# Shaping a minibinder for a DUF6455 domain-containing protein

Target sequence: MCEARTLNRHAALVSRMAETLGLDLTQATREGRLSADAWRDAVLACTGCADPGDCMIWLADRHEAGAEAPPDYCRNAGLMAELARVATQEVSDGTAG

Starting minibinder, 94 residues: SERKKLRKATIKFLKKIKEAMKKVKNVKEFFEAMEQALSPLWDHDDKELEKVFIDGFLELFHLFIAGETPDSPIMKKAFNEFANKLEEIIKRLN

The two are predicted to dock like this:
């Protein structure tokens, strides 16, 4: 059952990564911007990470300050960038300040 | 025997996650509870059990992210389906 432990740990890492980047995954999911299939793919892609140990340290270092982009090795960097672009665009449109 | 050990470990896992689902409030607590609940299964390698786990886990995770609480009908249904598939594995290991 090594895969089950890996799956749980990588699901947690994906969630922590999005939180560190300031993304609201609940809002994205409710708005249809992050489907169940996309979530499954994101978690499974994360299980192929080259350096999950560094990812945990990287996230811990940035827990309070956050970050604007994931580390270079993150297999979900493209997804995170897309979610960040859409979230920023909606906030700007909605609050048009 | 290894079959008997796997059956016992799966029963222990199922009991632990049933108890955990009564207490967890959010996805972060869910991951922590799952890490602890999986410990009886770490030394076992069973492809059918892994498939059942992967499918059930990802469904519950998605529902937590969507904002469902453990008490919601959708979450209860997803957990019951997961638990039922685990019980089927336990019966087959008997």
């Amino acid at each position: 059952m090594c895969e089950a432990r890996t799956l749980n740990r990588h699901a947690a890492l994906v969630s922590r990564m999005a939180e560190t980047l300031g993304l609201d995954l609940t809002q994205a999911t409710r708005e249809g911007r992050l489907s169940a299939d996309a979530w499954r793919d994101a978690v499974l892609a994360c299980t192929g990470c080259a350096d999950p140990g560094d990812c945990m340290i990287w996230l811990a270092d940035r827990h309070e300050a956050g970050a604007e982009a994931p580390p270079d090795y993150c297999r979900n960097a493209g997804l995170m960038a897309e979610l960040a672009r859409v979230a920023t665009q909606e906030v700007s449109d909605g609050t048009a300040g | 025997s290894e079959r008997k050990k796997l059956r016992k470990a799966t029963i222990k896992f199922l009991k632990k996650i049933k108890e955990a689902m009564k207490k967890v409030k959010n996805v972060k607590e869910f991951f922590e509870a799952m890490e602890q609940a999986l410990s009886p299964l770490w030394d076992h390698d069973d492809k059918e059990l892994e498939k059942v786990f992967i499918d059930g886990f990802l469904e519950l995770f998605h529902l937590f992210i969507a904002g469902e609480t453990p008490d919601s009908p959708i979450m209860k249904k997803a957990f019951n389906e997961f638990a039922n598939k685990l019980e089927e594995i336990i019966k087959r290991l008997n």

The site on this DUF6455 domain-containing protein is mostly helical. The binder's second and third helices meet the target's N-terminal stretch, from Met1 to Ala12, and the third also reaches a patch around target Thr29, Trp39 and Arg40.

All structures and outcomes here come from computation rather than experiment. Each mutant is compared with the parent sequence, meaning the best design so far.

## Around the target's Asn8 and Arg40

Q: Binder Phe57, in helix 3, rests against target Leu7, Asn8 and Ala11. What does F57N do?

A: It is predicted to improve binding and joins the parent sequence. Asn57 still touches target Leu7 and now hydrogen-bonds to Asn8, whose amide probably prefers a polar partner to a ring.

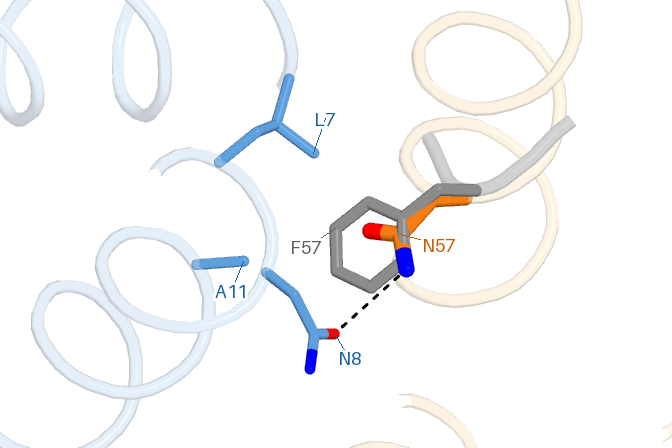
F57N beside target Leu7, Asn8 and Ala11, with the old side chain gray, the new one orange and target residues blue. The close-ups each come from a single predicted structure, whose polar contacts are dashed; the text follows the consensus of the predictions, so the two can differ.

Q: Binder Met34 touches target Asn8, while binder Ala66 touches target Thr29 and makes a backbone hydrogen bond to Arg30. How do M34S and A66L fare together?

A: Predicted binding is greatly impaired, and both are dropped. No reliable bound structure emerges, so neither mutation can be singled out.

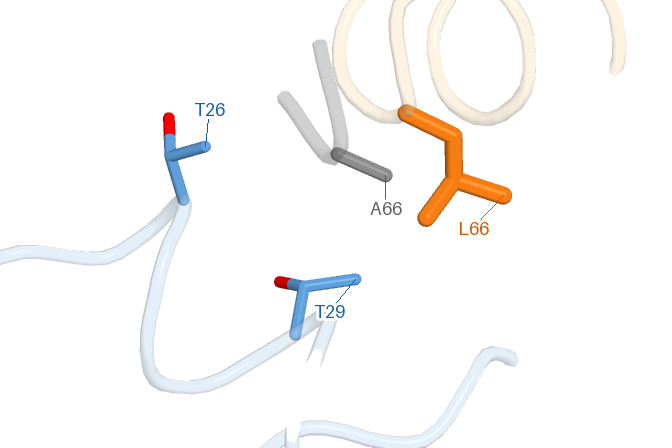
A66L, overlaid on the parent's pose, near target Thr26 and Thr29.

Q: Binder Asp55, in helix 3, forms a salt bridge with target Arg40. What about D55W?

A: This mutant is predicted to impair binding severely, so Asp55 stays. The tryptophan finds no stable contact, apparently giving up a charge pair for nothing in return.

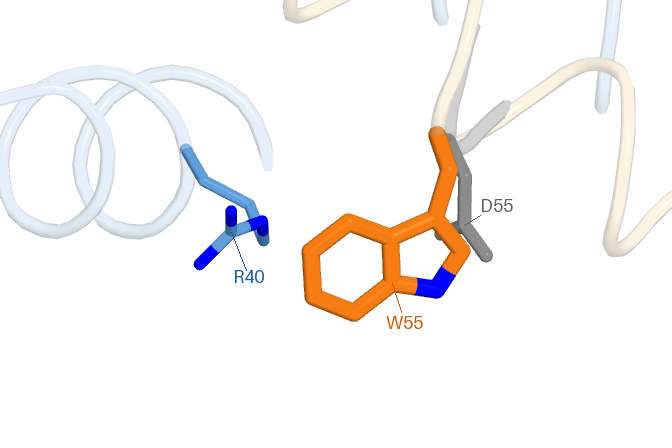
D55W beside target Arg40.

## Along the target's N-terminal helix

Q: Binder Glu35, in helix 2, forms salt bridges with target Arg5 and Arg9 and a hydrogen bond with Asn8. What follows from E35W?

A: Modelled binding falls sharply, and the mutant is discarded. It cannot be placed confidently on the target; a bulky ring plausibly fits this polar spot poorly.

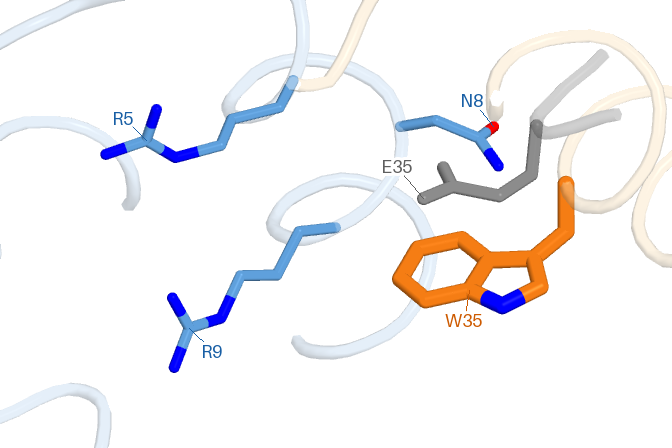
E35W with target Arg5, Asn8 and Arg9.

Q: Binder Glu35 pairs with those arginines, and binder Phe53 lies against target Met1 and Ala4. What happens with E35R plus F53L?

A: The pair is predicted to impair binding greatly and is not kept. Arg35 only grazes target Asn8, while Leu53 retains just target Ala4. Repulsion between arginines is a likely cause, though the two mutations are not separated.

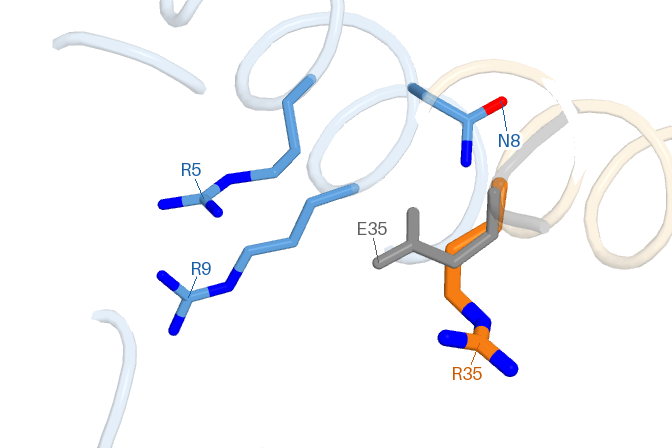
E35R with target Arg5, Asn8 and Arg9.

Q: Binder Glu50, in helix 3, touches target Met1, sits near the like-charged Glu3, and hydrogen-bonds to the backbone of Glu3 and Ala4. How does E50K fare?

A: Predicted binding is far weaker, so Glu50 remains. The mutant has no dependable pose. Exposed backbone NH groups at the start of a helix welcome a carboxylate, and lysine probably forfeits that interaction.

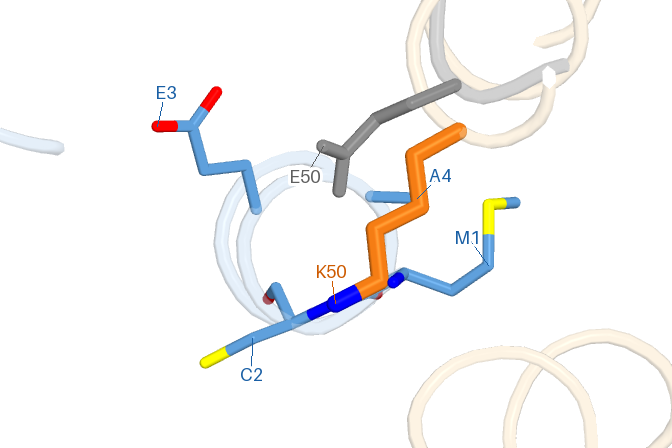
E50K, overlaid on the parent's pose, near target Met1 through Ala4.

Q: Binder Phe61, in helix 3, contacts target Ala11, Ala12 and Trp39. What does F61Y change?

A: It is predicted to impair binding and is set aside. Tyr61 gains a hydrogen bond to target Asn8 but loses Ala12. The larger side chain may sit less comfortably, although the contacts do not settle this.

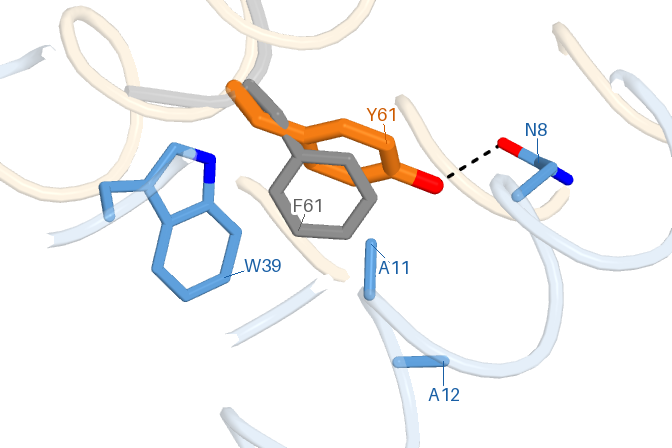
F61Y among target Asn8, Ala11, Ala12 and Trp39.

Q: Binder Trp42, in helix 2, leans on target Arg5. What is the effect of W42D?

A: Computed binding improves, and W42D enters the parent sequence. Asp42 forms a salt bridge with target Arg5, suggesting that an opposite charge serves this arginine better than an aromatic face.

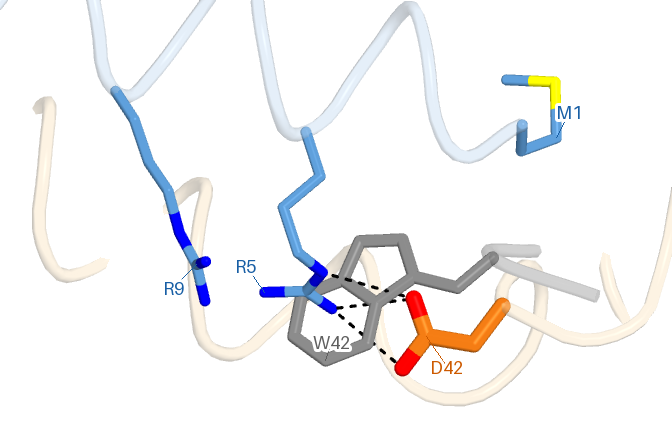
W42D near target Met1, Arg5 and Arg9.

Q: Binder Glu50 hydrogen-bonds to the target backbone at Glu3 and Ala4. What about E50D?

A: A large loss of binding is predicted, and glutamate stays. Asp50 keeps the bond to target Ala4 but loses the one to Glu3, while lying near that residue's negative charge. Aspartate is one methylene shorter, so reach appears to matter.

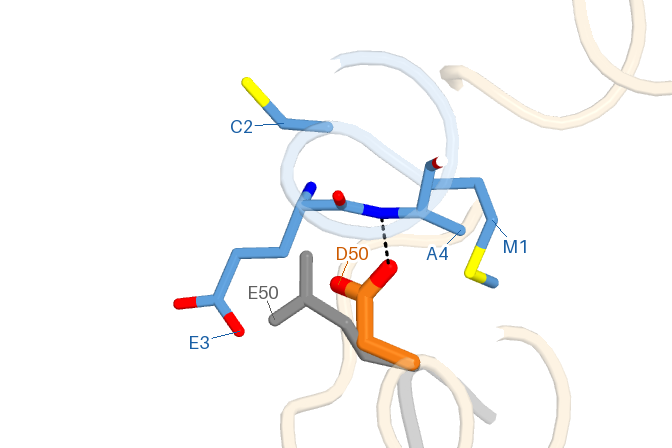
E50D beside target Met1 through Ala4.

Q: Binder Asp42 pairs with target Arg5, and binder Glu50 holds the start of the target helix. How do D42M and E50V perform together?

A: They are predicted to impair binding heavily, and neither is retained. There is no trustworthy pose to inspect. Both remove carboxylates, though the other mutants at position 50 suggest E50V alone could suffice.

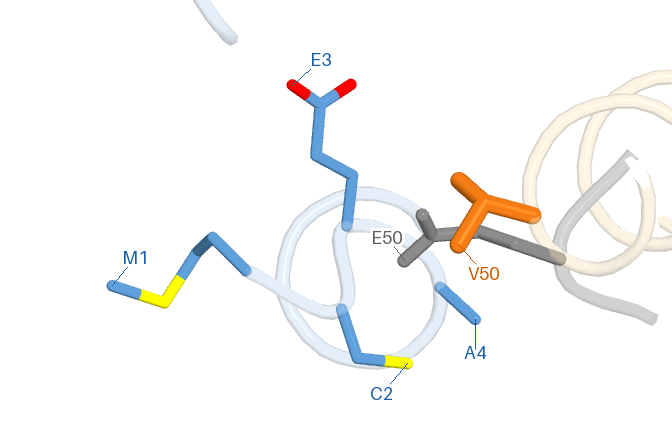
E50V beside target Met1 through Ala4.

Q: Binder Leu38, in helix 2, nestles against target Ala4 and Arg5. What does L38H do?

A: Binding is expected to suffer greatly, so leucine stays. His38 makes no lasting contact, and binder Glu50 loses its hydrogen bonds to the target backbone. The leucine's nonpolar packing may help keep that region aligned.

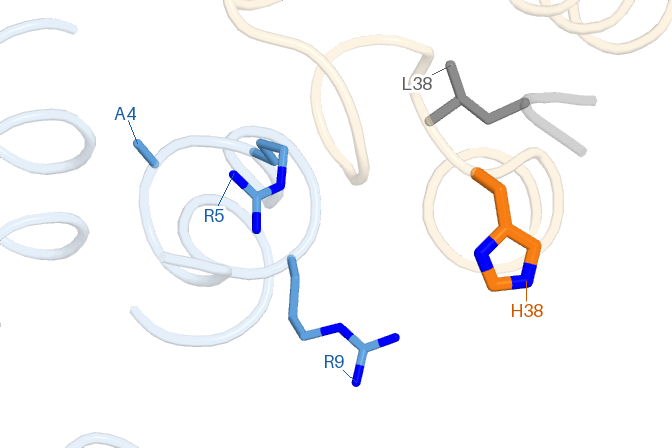
L38H near target Ala4, Arg5 and Arg9.

## The target's arginine pair and Trp39

Q: Binder Glu35 engages target Arg5, Asn8 and Arg9, while binder Phe61 meets target Ala11, Ala12 and Trp39. What comes of E35D with F61S?

A: Together they are predicted to improve binding, and both are carried forward. Asp35 keeps both salt bridges, while Ser61 touches and hydrogen-bonds to target Trp39. That new bond may help, but this mutant alone cannot divide the credit.

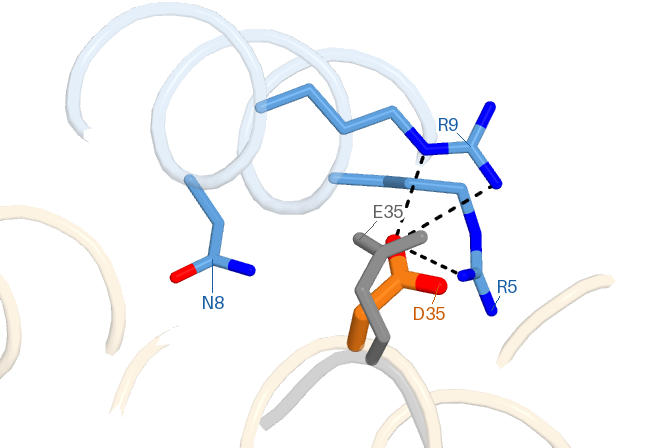
E35D with target Arg5, Asn8 and Arg9.

Q: Binder Asp35 bridges target Arg5 and Arg9, and binder Asn57 touches target Leu7 and hydrogen-bonds to Asn8. What about D35N plus N57D?

A: Predicted binding is essentially unchanged, and the parent sequence stands. Asn35 trades the salt bridges for a hydrogen bond to target Arg5; Asp57 touches target Leu7 and Asn8 without a hydrogen bond. Charge at position 35 seems dispensable, at least in this pairing.

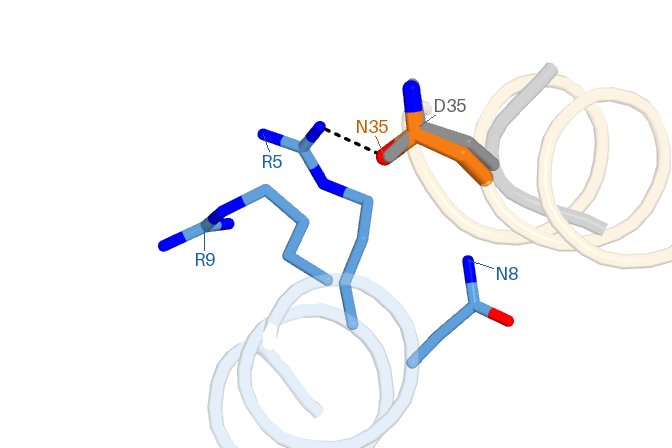
D35N with target Arg5, Asn8 and Arg9.

Q: With binder Asp35 paired to the same arginines, what does D35E do?

A: Modelled binding holds about level, so Asp35 stays. Glutamate makes the same salt bridges. Since either acid serves, the earlier gain from E35D with F61S probably belongs to the serine.

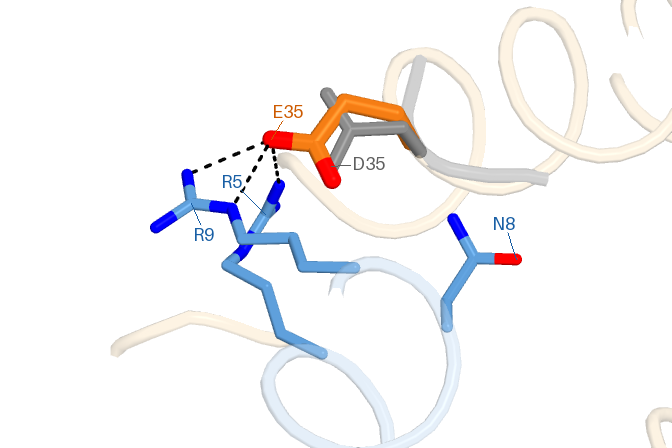
D35E with target Arg5, Asn8 and Arg9.

## The edges near target Met1 and Arg30

Q: Binder Phe53, in helix 3, now contacts just target Ala4. How does F53M fare?

A: It makes little predicted difference and is not adopted. Met53 touches target Met1 instead, perhaps exchanging one nonpolar contact for an equivalent one.

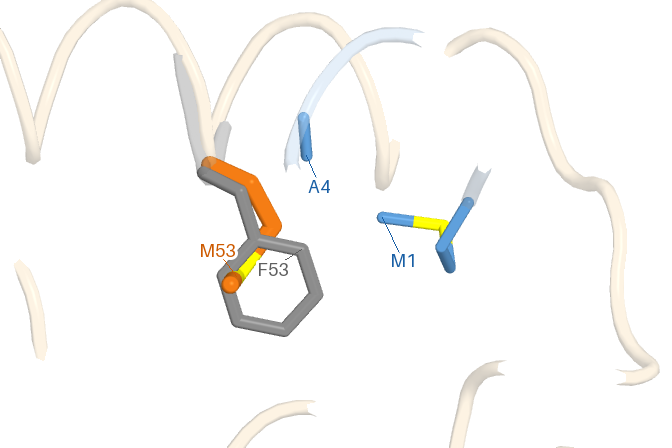
F53M near target Met1 and Ala4.

Q: In the binder's loops, Asp45 brushes target Met1, and Gly67 skims target Thr26 and Arg30. What do D45L and G67E bring?

A: Computed binding stays about the same, and neither is kept. Leu45 meets target Cys2, while Glu67 touches target Thr26 and forms a salt bridge with Arg30. Binder Leu41, His44 and Leu49 all lose target Met1, which may cancel those gains.

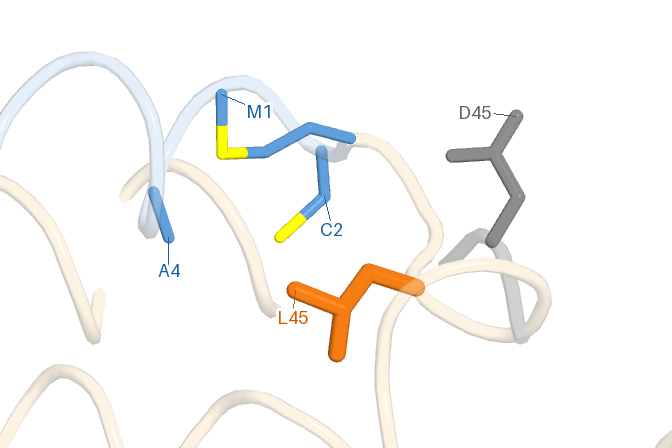
D45L near target Met1, Cys2 and Ala4.

## The whole interface

The best design carries E35D, W42D, F57N and F61S. It is predicted to bind far better than the start, with a confidently modelled interface.

Final sequence: SERKKLRKATIKFLKKIKEAMKKVKNVKEFFEAMDQALSPLDDHDDKELEKVFIDGNLELSHLFIAGETPDSPIMKKAFNEFANKLEEIIKRLN

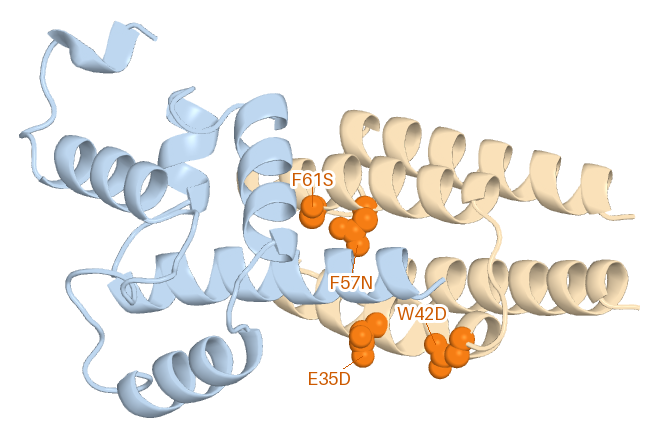
The final complex, with the target pale blue, the binder pale orange and side chains that differ from the start as orange spheres.

The predictions favor three binder anchors: Glu50 reaching the backbone at the start of the target's first helix, nonpolar Leu38 against target Ala4 and Arg5, and acidic Asp55 opposite target Arg40.

They also favor small polar side chains over rings at three binder positions: Asp42 for target Arg5, Asn57 for target Asn8, and probably Ser61 for target Trp39. Binder position 35 accepts either acid, or asparagine alongside N57D, and position 53 accepts phenylalanine or methionine.

They argue against shortening binder Glu50 or reversing its charge, and against histidine at 38, tryptophan at 35 or 55, tyrosine at 61 and probably arginine at 35.